# Designing a minibinder against ribosomal protein L25

The target is 50S ribosomal protein L25 from Buchnera aphidicola.

Target sequence: MITINASKRNFCGTKNSRKLRLKNYFPSIIYGKKKSSILIQLKQDDILNLFNKNTLTNANFLIIIEDIQINVKLKEIQKHPFKNKFIHIDFVRI

Starting binder: MSPLERLYQQIIDRTAERHIAANDDADAMMEEFVGMLAGLLDEDGFEAYRDENGRWAVRRAHQ

Here is the predicted structure of the unmutated complex.
């Protein structure tokens, strides 16, 4: 229904290259259903646009990580108080 | 500490608690999480560091 494109967080990569990518991304986590947590990163612009166009309270999301699709609910959002940027979003598996 | 510094500390603490509760490899996962926050922390004049107990904490960055 509402889809979010995400990528798994990469432990490998040059420090400089990783820093540049992280300026446009923020961390997110998928957990629940007694499965291991999945650490992902989300693009700021994608999520900002999504929130601007939709009412997301109690919404279900489909998170797409390459060829894996995971149904989740929004659990918690932490947004920067002065900047139009997300700091962290938690998703819980449905 | 400033409200923003406190917010970052709260985010870090809650994330660590979730990894511990999920029986994750919390050290590895928190290292990656803090690495993702590093750019935003730097923009706000903060840095993350390991305290004497090995937990991640936030402080004002050196200028």
């Amino acid at each position: 229904m509402i889809t979010i494109n995400a990528s798994k967080r990469n432990f490998c990569g040059t420090k400089n290259s990783r820093k540049l990518r992280l300026k446009n991304y923020f961390p997110s986590i998928i957990y629940g259903k007694k499965k291991s947590s999945i650490l992902i990163q989300l693009k700021q612009d994608d999520i900002l646009n999504l929130f601007n166009k939709n009412t997301l309270t109690n919404a279900n999301f489909l998170i797409i990580i390459e060829d894996i699709q995971i149904n989740v609910k929004l659990k918690e959002i932490q947004k920067h108080p002065f900047k139009n940027k997300f700091i962290h979003i938690d998703f819980v598996r449905i | 500490m400033s409200p923003l510094e406190r917010l970052y500390q709260q985010i870090i603490d809650r994330t660590a608690e979730r990894h511990i509760a999920a029986n994750d490899d919390a050290d590895a996962m928190m290292e990656e999480f803090v690495g993702m926050l590093a750019g935003l922390l730097d923009e706000d004049g903060f840095e993350a560091y390991r305290d004497e107990n090995g937990r991640w904490a936030v402080r004002r960055a050196h200028q």

All structures and outcomes here are computed rather than measured, so real binding may differ.

## Helix 1 and the target loop around S37

Problem: What does A22S, in the binder's first helix, do to the starting design?

Solution: Predicted binding is improved. Alanine only grazes target S37, whereas serine lightly touches Y31, K35 and S36 as well. Binder D24 also gains a hydrogen bond to the backbone of target S37, which may explain the benefit. A22S is carried into the template, the best design so far, on which each step builds.

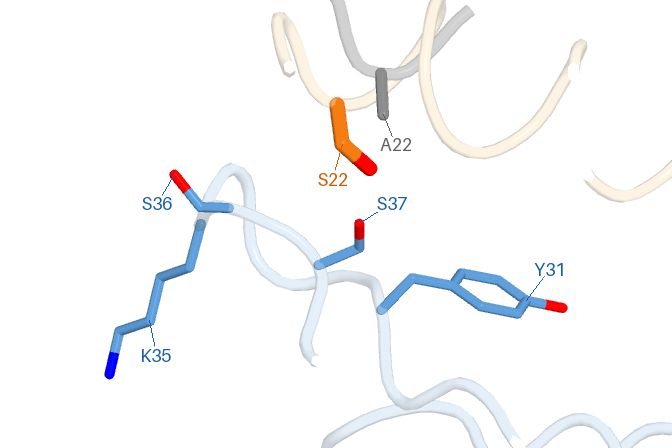
A22S, with the old side chain gray, the new one orange, and target Y31, K35, S36 and S37 blue. Dashes in these pictures mark polar contacts in a single prediction; the discussion ignores those that don't recur across predictions.

## The binding faces of both helices

Problem: How does helix 2 respond to E32T+M36Q+L37D?

Solution: The combination is predicted to be very harmful. In the template, binder E32 forms a salt bridge with target R9, M36 rests against target R9, L22, P27 and L39, and L37 also meets P27. The variant cannot be placed reliably. Putting polar groups against this largely hydrophobic patch may be costly, but no single mutation can be blamed.

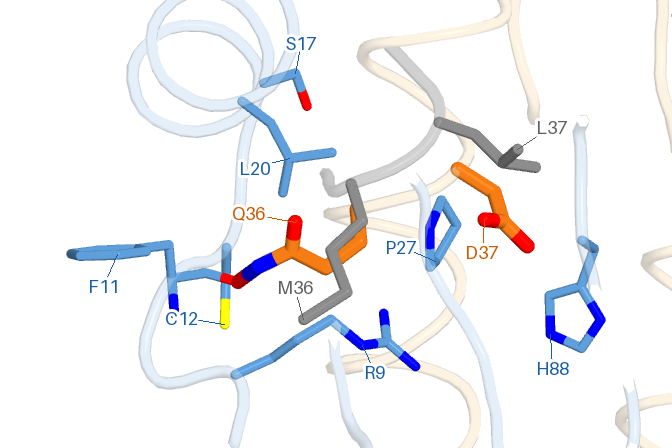
M36Q+L37D, with target residues including R9, P27 and H88.

Problem: What follows from R14N+L37M+E43V?

Solution: This step is predicted to be neutral and is not kept. Binder N14 loses arginine's salt bridge to target E76, and M37 contacts target P27 as leucine did. V43 merely brushes target L22, K83 and K85, giving up glutamate's bridges to those lysines, while binder D44 stops packing against target H80. The contacts do not explain why these losses are tolerated.

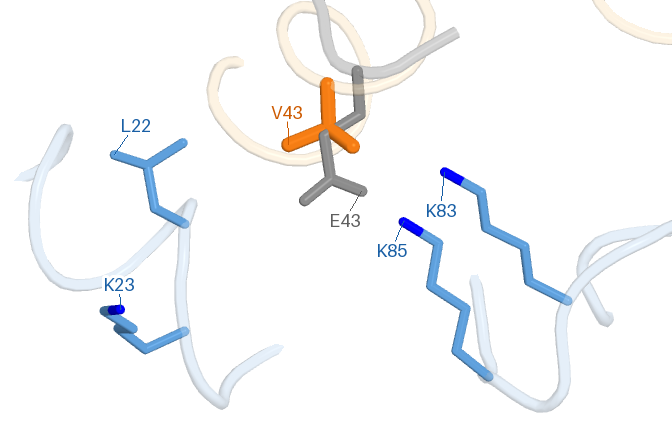
E43V beside target L22, K23, K83 and K85.

Problem: How does L4K+D24S+L40F, spanning both helices and their connecting loop, compare with the template?

Solution: Predicted affinity decreases, and the binder sits differently. Binder position 4 trades target H80 and P81 for F82, and S24 loses aspartate's hydrogen bonds to target S37. Binder L40 lay against target K85 and I87, whereas F40 meets R21, H80 and K85. Any of these mutations could contribute.

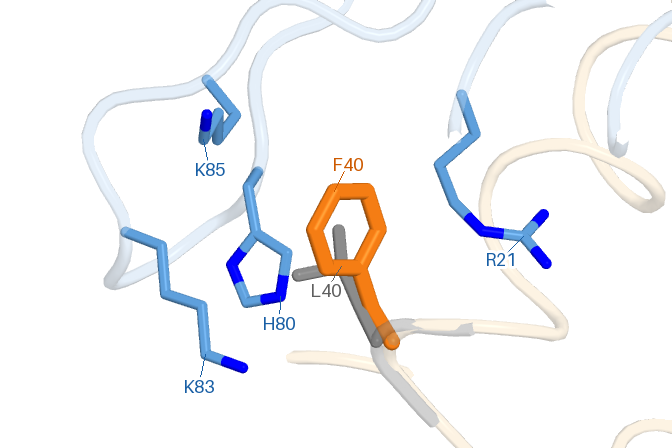
L40F near target R21, H80, K83 and K85, with the old binder laid onto the new pose.

Problem: What happens with F33D, in helix 2?

Solution: It is predicted to weaken binding. Phenylalanine lies against target P27, L39 and H88, while aspartate instead pairs with target R9. Elsewhere, binder L7 and R18 gain packing, but D24 loses its bond to the target S37 backbone. The new salt bridge apparently cannot make up for the missing ring.

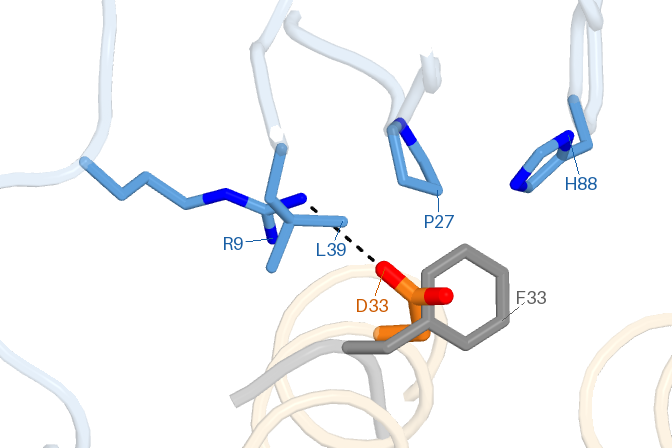
F33D among target R9, P27, L39 and H88.

Problem: What is the effect of L7S+A38Q+D44S?

Solution: Predicted binding is greatly reduced, with no dependable bound arrangement. In the template, binder L7 only skims the target around Q78 and P81, and A38 has no lasting contact. D44 packs against and hydrogen-bonds to target H80 and forms a salt bridge with K83, so it has the most contacts to lose.

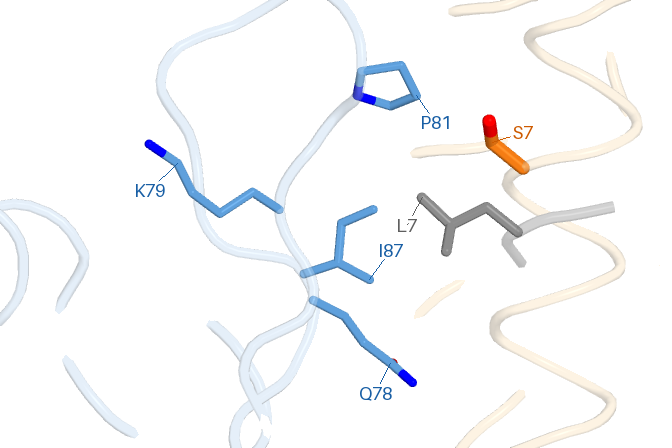
L7S near target Q78, K79, P81 and I87.

Problem: How does I11L+R18F+L40I fare?

Solution: It is predicted to be strongly deleterious, leaving the binder's placement uncertain. Binder I11 had nestled against target Q78, I87 and H88, and L40 against K85 and I87. Binder R18 had a hydrogen bond to target Y31 and a salt bridge to D90, which phenylalanine cannot reproduce. That loss is a plausible cause, though altered branching at positions 11 and 40 may also matter.

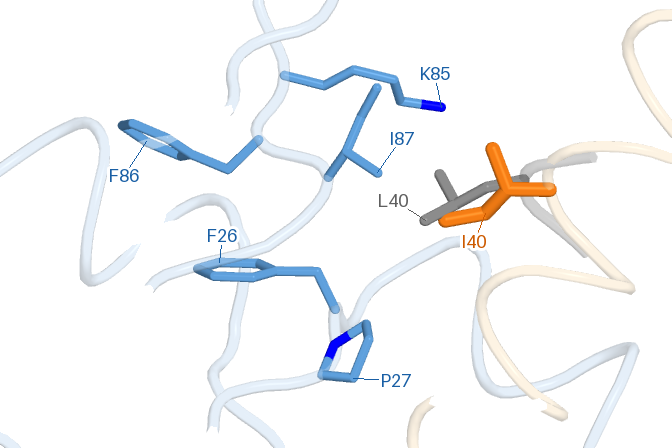
L40I laid onto the earlier design's pose, near target F26, P27, K85, F86 and I87.

## Helix 2 and the target's basic residues

Problem: What does M36D do on its own?

Solution: Predicted binding is essentially unchanged, and the template keeps methionine. Aspartate retains contact with target R9, L22 and P27, loses L39, and adds a salt bridge to R9. Binder E32 gains one with target R18. These charge pairs may offset the reduced hydrophobic contact.

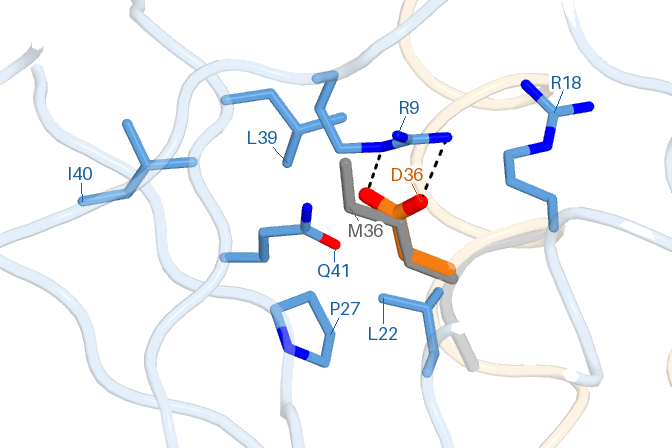
M36D, with target residues including R9, R18, L22, P27 and L39.

Problem: And D44S, with no accompanying mutations?

Solution: Predicted affinity decreases sharply, and no reliable complex emerges. Serine is uncharged, so it cannot form the salt bridge to target K83, and it may be too short to engage H80. This mutation alone could account for the result of L7S+A38Q+D44S.

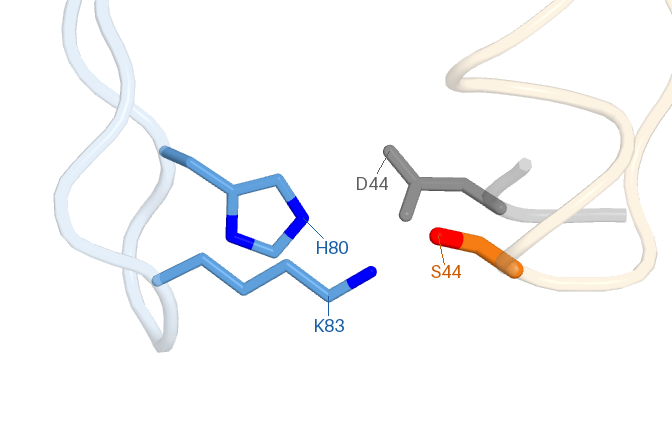
D44S beside target H80 and K83.

Problem: What comes of placing an aromatic ring in helix 2 with L40Y?

Solution: The mutation is predicted to be harmful. The binder shifts, and tyrosine meets target R21, H80, K83 and K85 while losing leucine's contact with I87. The variant containing L40F also moved, which suggests that a large ring does not fit leucine's site.

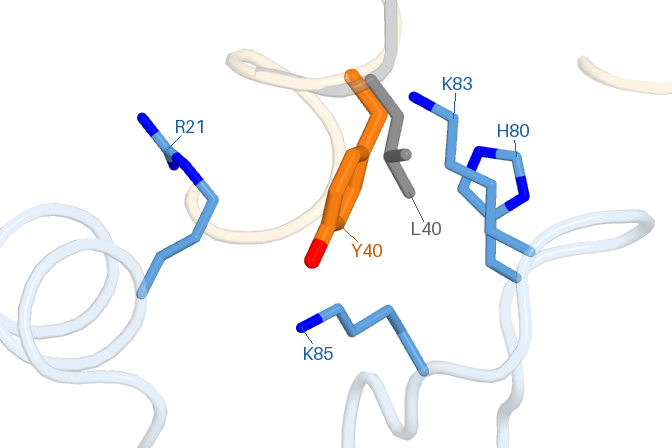
L40Y near target R21, H80, K83 and K85, with the old binder laid onto the new pose.

Problem: How does E43G affect the design?

Solution: It is predicted to weaken binding greatly, and the binder has no trustworthy placement. Glycine removes the salt bridges to target K83 and K85, yet the neutral step containing E43V lost them too. Glycine's tendency to destabilize helices may be the difference, unless the other mutations in that step compensated.

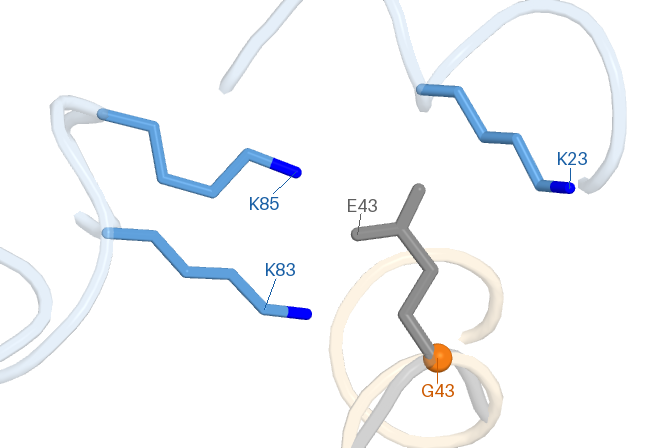
E43G laid onto the earlier design's pose, near target K23, K83 and K85.

## The patch around target I29 and Y31

Problem: What does S22N change in helix 1?

Solution: It is predicted to be harmless but brings no gain, so serine stays. In place of serine's light contacts, asparagine leans on target Y31 and hydrogen-bonds to S37, and binder L7 gains contact with target P81. However, binder D24 loses its bond to the S37 backbone, so the changes may cancel.

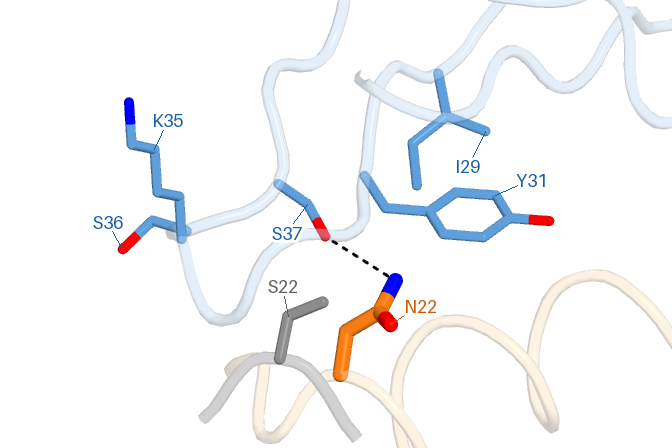
S22N among target I29, Y31, K35, S36 and S37.

Problem: What about H19I, one helical turn away?

Solution: Predicted affinity increases, and H19I joins the template. Histidine's hydrogen bond to target S37 gives way to isoleucine packing against target I29. Binder M29 gains contact with S37, while M36 loses target R9. Matching an aliphatic side chain to a hydrophobic strand residue seems worth more than the polar bond.

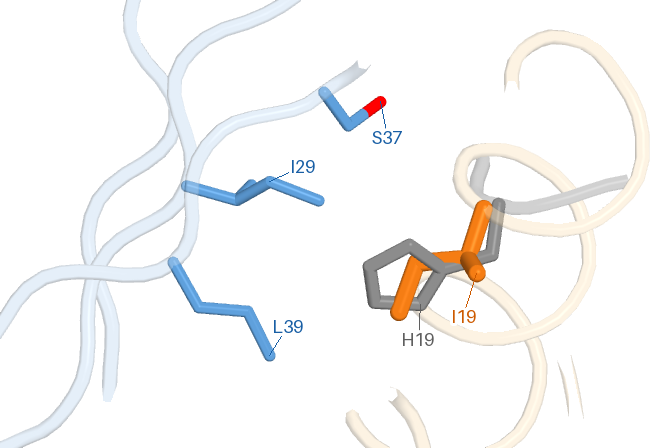
H19I beside target I29, S37 and L39.

## Around target H80, I87 and H88

Problem: How does exchanging rings through F33H turn out?

Solution: Predicted binding is reduced. Histidine hydrogen-bonds to target R9 and H88 and still rests on H88, but lacks phenylalanine's packing with P27 and L39. Among other shifts, binder L4 loses target H80, R14 loses its bridge to target D90, and M36 loses target L39. These losses probably outweigh the new contacts.

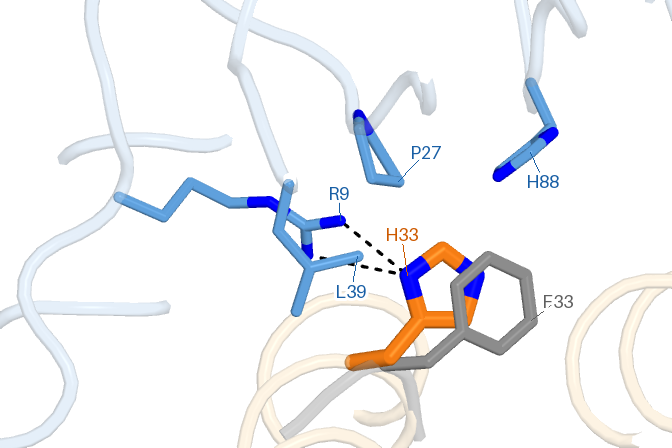
F33H among target R9, P27, L39 and H88.

Problem: What results from Y8V, in helix 1?

Solution: The mutation is predicted to be highly deleterious. Tyrosine lies against target I87, whereas valine makes no persistent contact, presumably because it cannot reach. Binder L7, S22 and N23 gain contacts, but M29 loses target S37 and L39, and E43 loses its bridge to target K85.

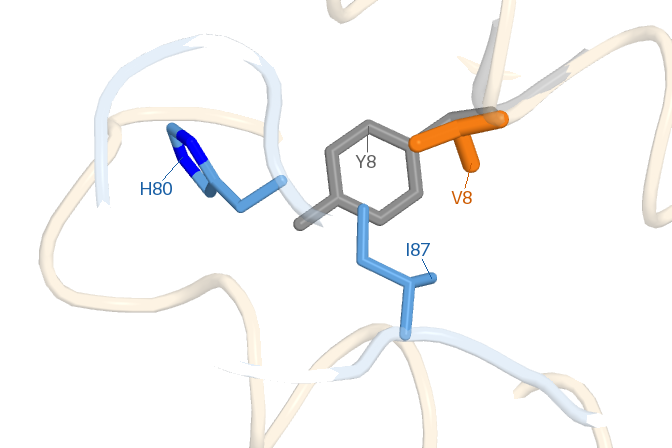
Y8V near target H80 and I87.

Problem: What does E5Q+E32Q+F33H do?

Solution: The combination is predicted to be beneficial, and all three mutations enter the template. Binder position 5 has no stable target contact before or after. E32 had rested on target L39, while Q32 only grazes N10 and L39. This time binder H33 keeps phenylalanine's packing with target P27, L39 and H88 and adds a hydrogen bond to H88. Since F33H alone is predicted to harm the same template, one or both glutamines probably help, perhaps by letting histidine settle differently.

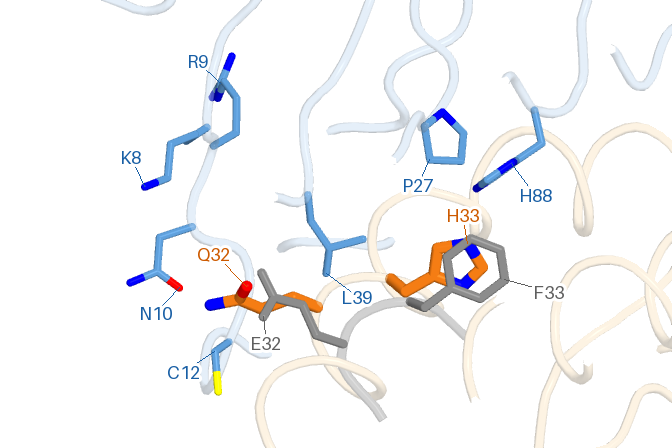
E32Q+F33H, with target residues including N10, P27, L39 and H88.

Problem: How does this template respond to D44G?

Solution: The mutation is predicted to weaken binding and is not kept. Glycine loses aspartate's hydrogen bond and packing with target H80 and its salt bridge with K83. Together with D44S, this suggests that the carboxylate matters. The contacts do not explain why the penalty is smaller here, though the templates differ.

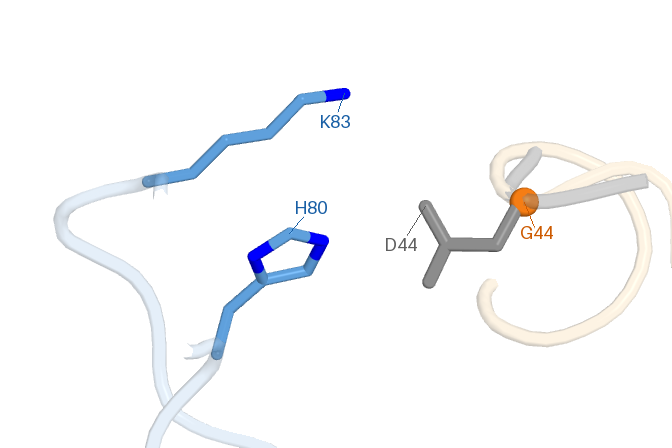
D44G beside target H80 and K83.

## What L25 wants from a binder

The best design carries E5Q+H19I+A22S+E32Q+F33H. Its predicted binding is much improved over the start, and its interface is modelled with confidence.

Final binder: MSPLQRLYQQIIDRTAERIIASNDDADAMMEQHVGMLAGLLDEDGFEAYRDENGRWAVRRAHQ

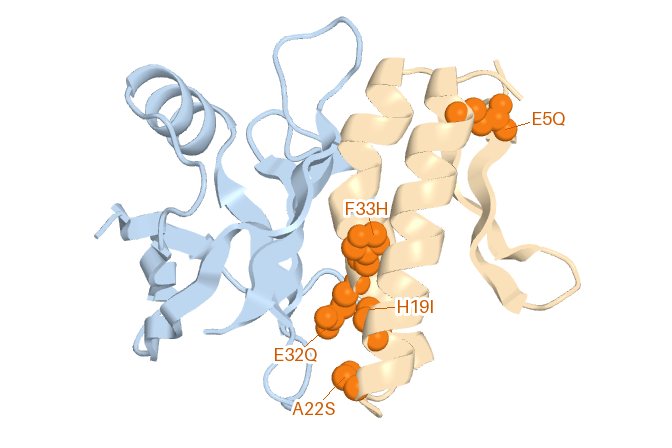
The final complex, with the target pale blue, the binder pale orange, and side chains that differ from the start as orange spheres.

The predictions favor hydrophobic cover for target I87 from binder Y8, I11 and L40, with a large side chain at position 8 and leucine at 40. They also favor an aliphatic residue at binder position 19 against target I29, and a ring at 33 spanning target P27, L39 and H88. Histidine is favored there only alongside E5Q+E32Q.

Around this core, the preferred model has binder D44 engaging target H80 and K83, binder R18 engaging target Y31 and D90, and a small polar residue at 22. Binder R18 and I11 are never changed alone, so their importance is inferred. Positions 14, 36 and 37 appear more tolerant, although E32T+M36Q+L37D is strongly disfavored.

The predictions argue against aromatic rings at binder position 40, valine at 8, aspartate at 33, glycine at 43, and serine or glycine at 44.